Designing an antibody against the ubiquitin-like domain of RAD23

Our target is the ubiquitin-like domain of the UV excision repair protein RAD23 homolog from Dictyostelium discoideum.

Here is its sequence: MKVTIKNINKEIYVFEVNGDLTVAELKNLISEKHNQTPSWQTLIYSGKILEDKRTLESYNITDSGFIVMMIKKPRE

And here is the antibody Fv we start from: VH: QVQLVQSGAEVKKPGASVKVSCKASGYTSDVYMMNWVRQAPGQGLEWMGWIIEVLDDTDYAQKVQGRVTMTADTSTSTAYMDLRSLRSDDTAVYYCARQIFKAHGPDIEVWGQGTTVTVSS VL: DIVMTQTPLSLSVTPGQPASISCKSSQSVVNKSGITLLYWYLQKPGQPPQLLIYELSNRASGVPDRFSGSGSGTDFTLKISRVEAEDVGIYYCMQDLNGLATFGQGTKVEIK

The predicted pose of the binder on its target:
């Protein structure tokens, strides 16, 4: 399935993944490709914050959907 | 389709606080960011900060950091901007402006009508 | 903070003539995806601001095609091909890179 992610800075990330991928695994993919620390990531779909241990298909995410990503860095 | 209605004008003394409300009408299930922007008399626009309601996450402009708190109440679809330790140069019209995140096309932006806050002794 | 500098600060235009407003950013406003986070707003007298142009050159819904945005590097331009009476107001450029928005000083456009 194609997963589209849009962050607050209007950047768009696209991944080809299986629906059995967990949210935690998706956060790791984002970190690997875009250098975004997983623990700083919050992923939101259909007004719900996505939980790390659940699969993408458990949220009924489809190819036409998109995930909002927020990054909260610790302040220096 | 969505409208933002702000609370009425306020007159405050220096050192007081003001809390401006911004109520959204219409459908709000999408993720959105509520911005607050002010405009002193005869001056330009000054961004104050934003809140993302679903996360209760905020970021504030450096100039007002430490004096401002932005909150939201999902049950009433209302955002709030609380500005403390008021000074005469906080006299301004305060706007809320909502940005909805969309997968395709431009994000939608809606502005409230503005709330006049006057700070005088 | 990224400083946005507009020129001119005031512009008097004969109806039907073109107008051009310049905006310069103190640093790049391009995000990691190559999107230029540059916006133009119009504030008509007695009204809240309204979005005209988003992400450099895209017109917001309902905005006439006589408005166009362009730019490269840190230099940006709003053009009105034929100014109409309803275009009177104050024009602002804005950037929101990394979620931290700043506005230009504004350019007042009036009819002479």
């Amino acid at each position: 399935m194609k997963v589209t992610i849009k962050n607050i800075n209007k950047e768009i990330y696209v991944f080809e993944v299986n629906g059995d991928l967990t949210v935690a695994e998706l956060k790791n993919l984002i970190s690997e490709k875009h250098n975004q620390t997983p623990s700083w990531q919050t992923l939101i779909y259909s007004g719900k914050i996505l939980e790390d241990k659940r699969t993408l298909e458990s949220y009924n995410i489809t190819d036409s959907g998109f995930i909002v990503m927020m990054i909260k860095k610790p302040r220096e | 389709q969505v409208q933002l209605v702000q609370s009425g004008a306020e007159v405050k003394k220096p050192g007081a606080s003001v809390k401006v409300s911004c109520k959204a009408s219409g459908y709000t299930s999408d993720v959105y960011m509520m911005n607050w922007v002010r405009q002193a008399p005869g001056q330009g626009l000054e961004w104050m900060g934003w809140i993302i309601e679903v996360l209760d996450d905020t970021d504030y402009a450096q100039k007002v950091q430490g004096r401002v708190t932005m909150t939201a109440d999902t049950s009433t679809s209302t955002a709030y901007m609380d500005l403390r330790s008021l000074r005469s140069d906080d006299t301004a019209v305060y706007y809320c402006a909502r940005q909805i995140f969309k997968a395709h096309g431009p994000d939608i932006e809606v502005w409230g009508q503005g709330t006049t806050v006057t700070v005088s002794s | 903070d990224i400083v946005m500098t507009q020129t001119p600060l005031s512009l008097s235009v004969t109806p039907g003539q073109p107008a051009s407003i310049s905006c310069k950013s103190s640093q790049s406003v391009v995000n990691k995806s190559g999107i230029t986070l540059l916006y133009w707003y119009l504030q008509k007298p007695g009204q809240p601001p309204q979005l005209l142009i988003y992400e450099l050159s895209n017109r917001a819904s309902g905005v006439p095609d006589r408005f166009s945005g362009s730019g490269s590097g840190t230099d940006f331009t709003l053009k009105i091909s034929r100014v109409e009476a309803e275009d009177v107001g104050i024009y602002y450029c804005m950037q929101d890179l990394n979620g931290l928005a700043t506005f230009g000083q504004g350019t007042k456009v009036e009819i002479k």

Every structure and outcome here is a computed prediction, not a laboratory measurement.

The first variant combines H:I52→T and L:S33→G, where H: and L: mark the antibody's heavy and light chains, each numbered sequentially, and target residues take no prefix. Set against the starting design, its predicted binding is indistinguishable. In CDR-H2, threonine rests against the target's M70 as isoleucine did. In CDR-L1, glycine gives up most of serine's contact with E11, while elsewhere H:F101 picks up M70. The changes may be minor or may cancel out, and the starting design remains the current lead.

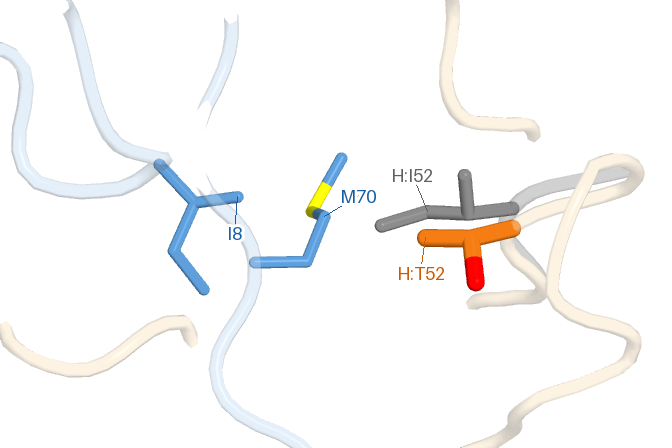
H:I52→T beside I8 and M70, with the old side chain in gray, the new one in orange and the target's residues in blue. Each close-up shows one of several predicted models, with close polar atoms joined by dashes; a bond that most other predictions lack is treated as absent in the text.

For H:K102→Q, we expect binding to hold. This CDR-H3 residue hydrogen bonds to K6 through its backbone, which glutamine can do as well as lysine. A backbone hydrogen bond also appears between H:S29 and G47, along with a salt bridge between H:D107 and K10, without any evident benefit. We keep the lysine.

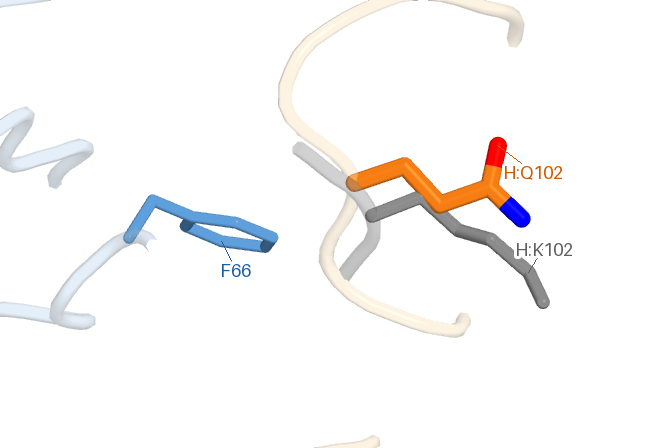
H:K102→Q, shown with the target's F66.

L:N98→Y leaves predicted binding unchanged. Here in CDR-L3 the hydrogen bond to N9 again comes from the backbone, and it survives the swap. The aromatic ring finds no partner of its own, so it seems to be tolerated without contributing. The current lead stays as it is.

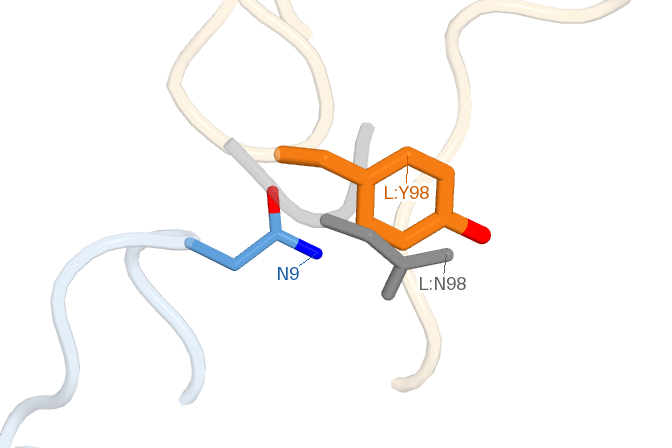
L:N98→Y, shown with the target's N9.

When introduced into this binder, H:V54→L improves predicted binding. Valine in CDR-H2 lay against I44 and G47, whereas leucine, a carbon longer, keeps I44 and reaches I49. Trading a glycine for a branched hydrocarbon neighbor plausibly buries more nonpolar surface. The H:S29 bond to G47 and the H:D107 bridge to K10 appear too, but they brought no gain with H:K102→Q, so reaching I49 is the likelier explanation. This variant becomes the current lead.

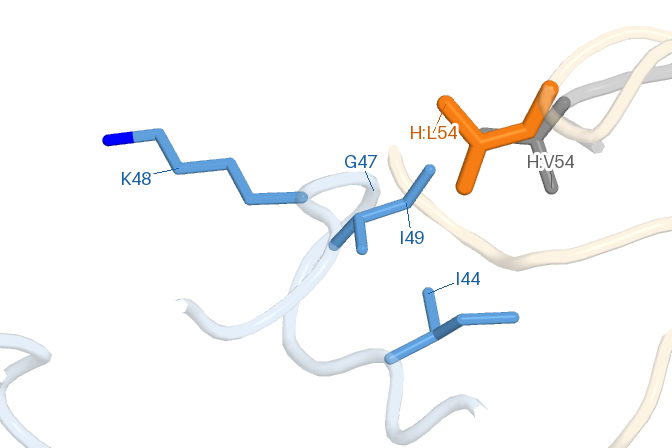
H:V54→L among the target's I44, G47, K48 and I49.

The variant with L:N31→H and L:Y39→F is predicted to lose a great deal of affinity. In CDR-L1, asparagine hydrogen bonded to the backbone of N9 and leaned on E11, but the bulkier histidine only grazes N9. Phenylalanine lacks the hydroxyl that lets tyrosine bond to K10, and it makes no lasting contact. The antibody shifts on the target, L:K32 lets go of E11, and new contacts elsewhere do not compensate. The polar network probably helps fix the binding orientation, though we cannot divide the blame between the mutations. Neither is kept.

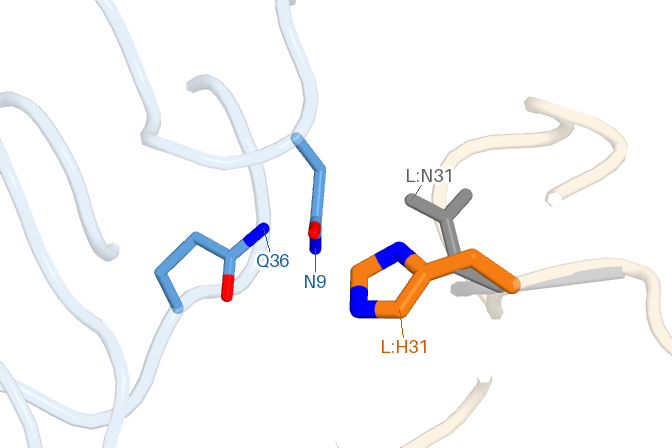
L:N31→H near the target's N9 and Q36, with the old binder laid onto the new pose.

Next we set H:M33→L with H:I52→F against the current lead, and predicted binding is superior. Leucine in CDR-H1 meets I8 just as methionine did. Phenylalanine keeps the contact with M70 and extends to I44. Around them, H:W50 gains M70, H:L55 exchanges I44 for T42 and L:L37 gains N9, although H:F101 leaves I8 and the H:D107 bridge to K10 opens. A broad ring spanning hydrophobic side chains is an attractive explanation, but neither mutation is tested alone. We carry both forward.

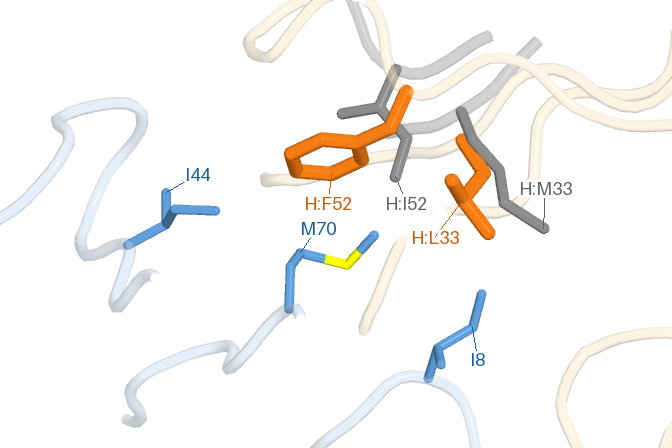
H:I52→F and H:M33→L with the target's I8, I44 and M70.

For H:L55→P together with L:L97→F, we expect binding to fall. Leucine in CDR-H2 covered T42, I49 and M70, and the more compact proline touches I44 in place of I49. Proline also constrains the backbone, which may not suit this loop. In CDR-L3, L:L97 hardly reaches N9, and phenylalanine does no more. That points toward the heavy-chain mutation without proving it, since L:L37 also loses N9. We leave both behind.

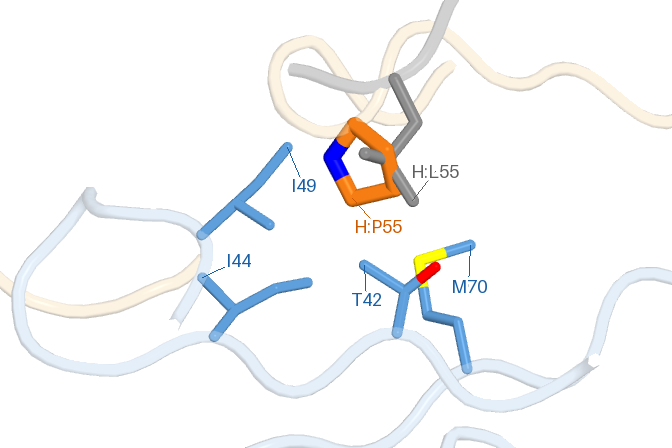
H:L55→P among the target's T42, I44, I49 and M70.

Combining H:F52→R with H:K102→N greatly weakens predicted binding. Arginine still lies along M70 but no longer reaches I44, and H:W50 loses M70. Putting a charge into such hydrophobic surroundings is likely to be costly, because it must shed water with little in return. Meanwhile, asparagine in CDR-H3 fails to hold the backbone bond to K6 that both lysine and glutamine made. Either loss could matter, and the current lead stands.

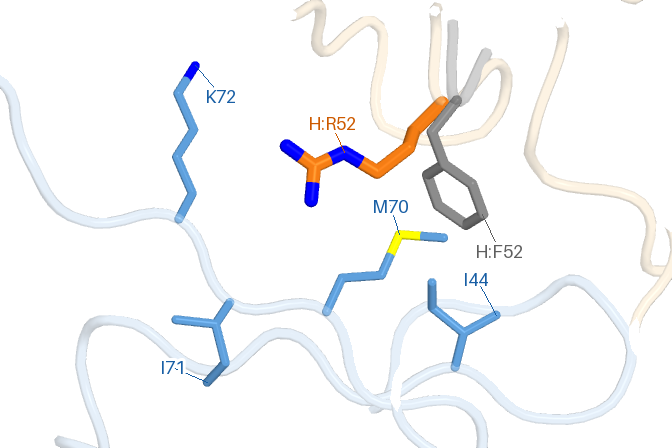
H:F52→R with the target's I44, M70, I71 and K72.

Introduced into the current lead, H:L54→M has no appreciable effect on predicted binding. Methionine touches I44 and I49, as leucine does, and adds G47, while L:L37 slips away from N9. This fits our earlier inference that the position benefits from a nonpolar side chain able to reach both isoleucines. With nothing gained, we stay with leucine.

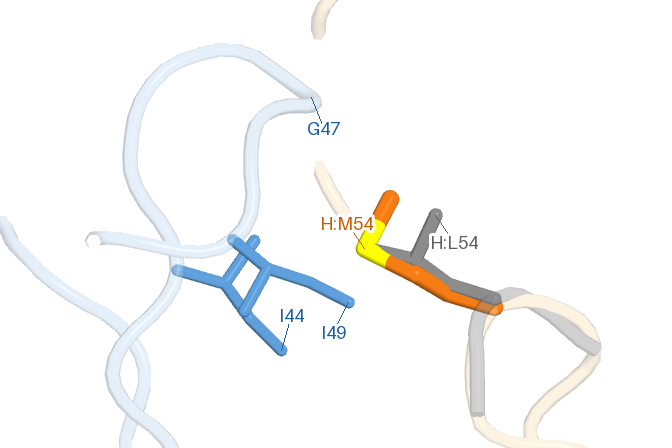
H:L54→M beside the target's I44, G47 and I49.

The L:L37→Y variant is expected to lose much of its affinity. Leucine in CDR-L1 sat against N9 and K10. Tyrosine keeps K10 and forms a hydrogen bond to the backbone of N9, but L:N31 loses its own bond to that backbone. L:S33 also comes off E11, and over in the heavy chain the H:S29 bond to G47 breaks. The larger side chain seems to win its hydrogen bond by displacing its neighbors, so a new contact has to be weighed against what it disturbs. Leucine stays.

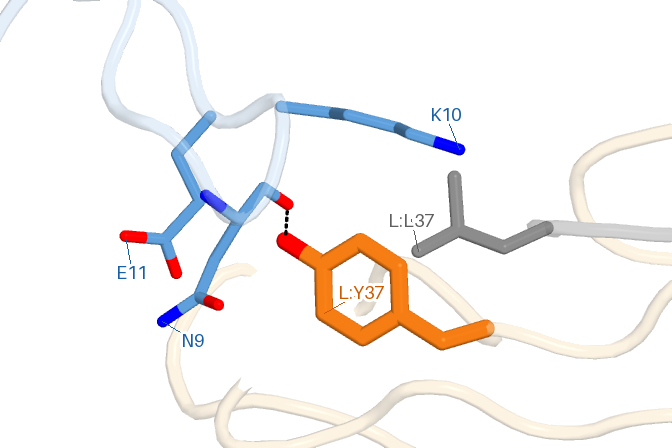
L:L37→Y alongside the target's N9, K10 and E11.

Now we compare H:K102→R plus L:L100→R with the current lead, and modelled binding comes out stronger. The heavy-chain arginine makes the same backbone bond to K6 as lysine, and the CDR-L3 position has no stable target contact before or after. The H:D107 bridge to K10 returns, but we have seen it appear without an improvement. So the contacts do not really explain this gain, and we cannot assign it to either arginine. Both go into the current lead.

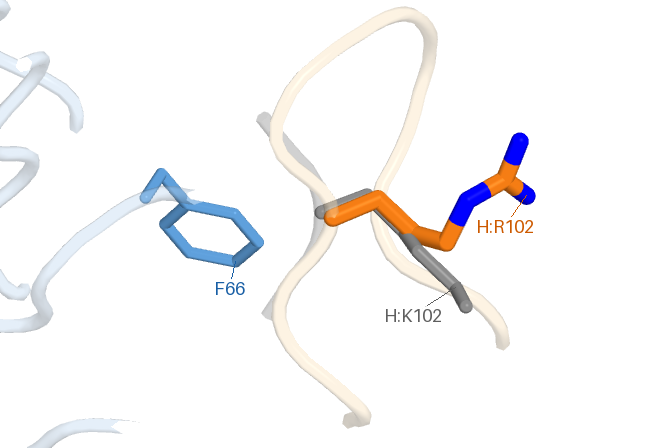
H:K102→R, shown with the target's F66.

For H:L54→F with H:F101→Y, binding is expected to drop. The new phenylalanine touches only G47, abandoning I44 and I49. In CDR-H3, tyrosine leaves F66 and V68 to lie against I8 and hydrogen bond to its backbone. H:A103 and H:D57 gain contacts, but H:L33 loses I8, H:L55 loses I49 and H:R102 loses its bond to K6. Both mutations give up established hydrophobic packing, which the new interactions apparently cannot repay. We adopt neither.

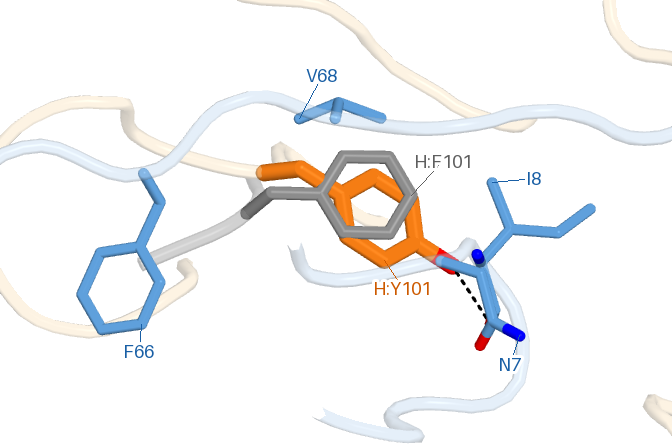
H:F101→Y among the target's N7, I8, F66 and V68.

Pairing H:W50→F with L:S33→N weakens predicted binding. Tryptophan in CDR-H2 spanned I8 and M70, and the smaller ring reaches only I8. The light-chain asparagine does what serine does in the current lead, touching E11 and bonding to the backbone of I12. Elsewhere H:L55 gains I44, but H:V31 loses it and H:S29 releases G47. The shrunken ring is the more natural suspect, although this variant does not isolate it. The current lead is unchanged.

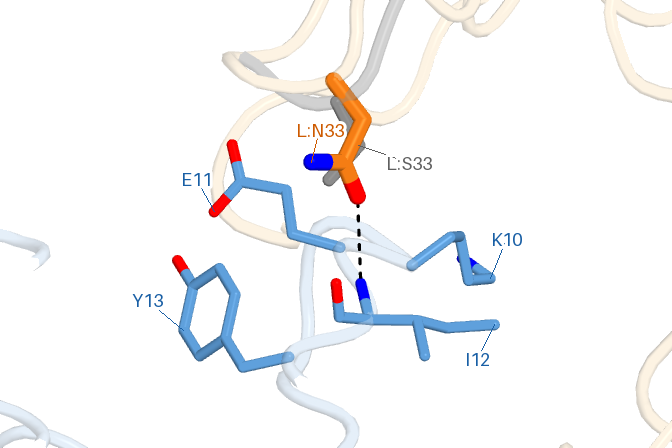
L:S33→N beside the target's K10, E11, I12 and Y13.

The variant carrying H:V31→Y and H:L55→F is predicted to suffer a large loss of affinity. Locally, both residues touch more of the target. Tyrosine in CDR-H1 keeps I44 and V68, adds Y45 and F66, and bonds to the backbones of S46 and F66. Phenylalanine adds I44 to the neighbors leucine had. Yet H:S29 loses G47, and K10 loses both its salt bridge to H:D107 and its hydrogen bond to L:Y39. Perhaps the extra bulk props the surfaces apart, at the expense of polar contacts that need precise distances. Both mutations are dropped.

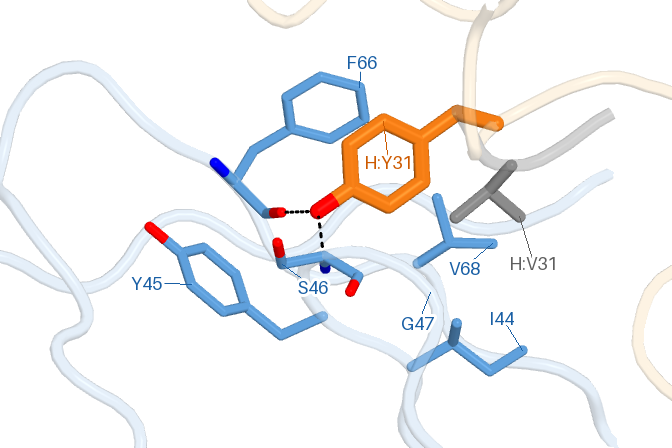
H:V31→Y with the target's I44, Y45, S46, G47, F66 and V68.

When we set H:S29→R against the current lead, predicted binding is about the same. This CDR-H1 residue bonds to G47 from backbone to backbone, so arginine can preserve the link. It also brushes S46, to no clear advantage, and we keep the serine.

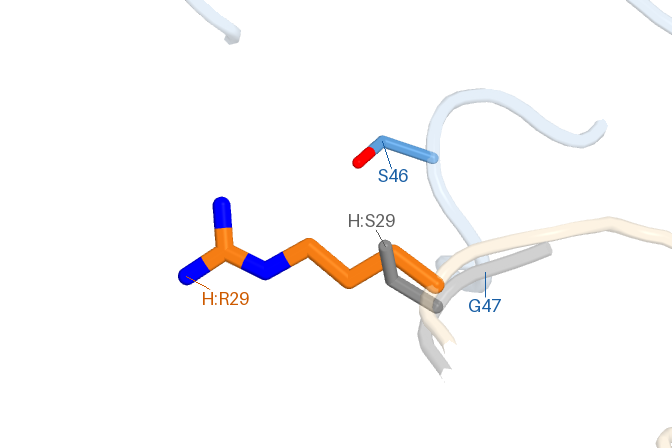
H:S29→R near the target's S46 and G47.

The best design overall therefore carries H:M33→L, H:I52→F, H:V54→L, H:K102→R and L:L100→R. It is predicted to bind far better than the starting antibody, and its interface is modelled with confidence.

Here is its sequence: VH: QVQLVQSGAEVKKPGASVKVSCKASGYTSDVYLMNWVRQAPGQGLEWMGWIFELLDDTDYAQKVQGRVTMTADTSTSTAYMDLRSLRSDDTAVYYCARQIFRAHGPDIEVWGQGTTVTVSS VL: DIVMTQTPLSLSVTPGQPASISCKSSQSVVNKSGITLLYWYLQKPGQPPQLLIYELSNRASGVPDRFSGSGSGTDFTLKISRVEAEDVGIYYCMQDLNGRATFGQGTKVEIK

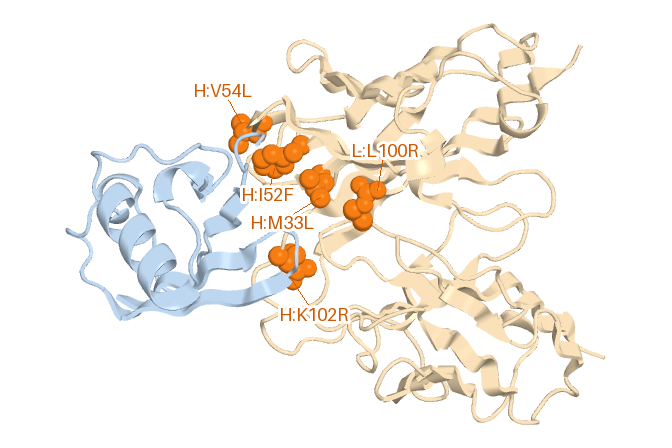
The whole final complex, with the target in pale blue, the binder in pale orange and the side chains that differ from the start as orange spheres.

So what does this target want from a binder? The predictions favor a closely fitted nonpolar cover over I8, I44, I49, F66, V68 and M70. That means large rings at H:W50 and H:F52, leucine or methionine at H:54 to reach I49, aliphatic side chains at H:V31, H:L33 and H:L55, and phenylalanine at H:101.

They also favor an intact polar network along K6 and N9 through I12. H:D107 and L:D96 supply negative charges for the target's lysines, L:N31 and L:Y39 supply hydrogen bonds, and L:L37 fits beside them without crowding. H:102 bonds through its backbone, which the long side chains of lysine, glutamine and arginine all allow.

What the predictions disfavor most clearly is tyrosine at L:37. With less certainty, since the mutations come in pairs, they warn against charge at H:52, proline at H:55, a smaller ring at H:50, aromatic bulk at H:31, H:54 or H:55, and disturbing L:N31 or L:Y39. The favored designs extend the hydrophobic fit while leaving the light chain's hydrogen bonds in place.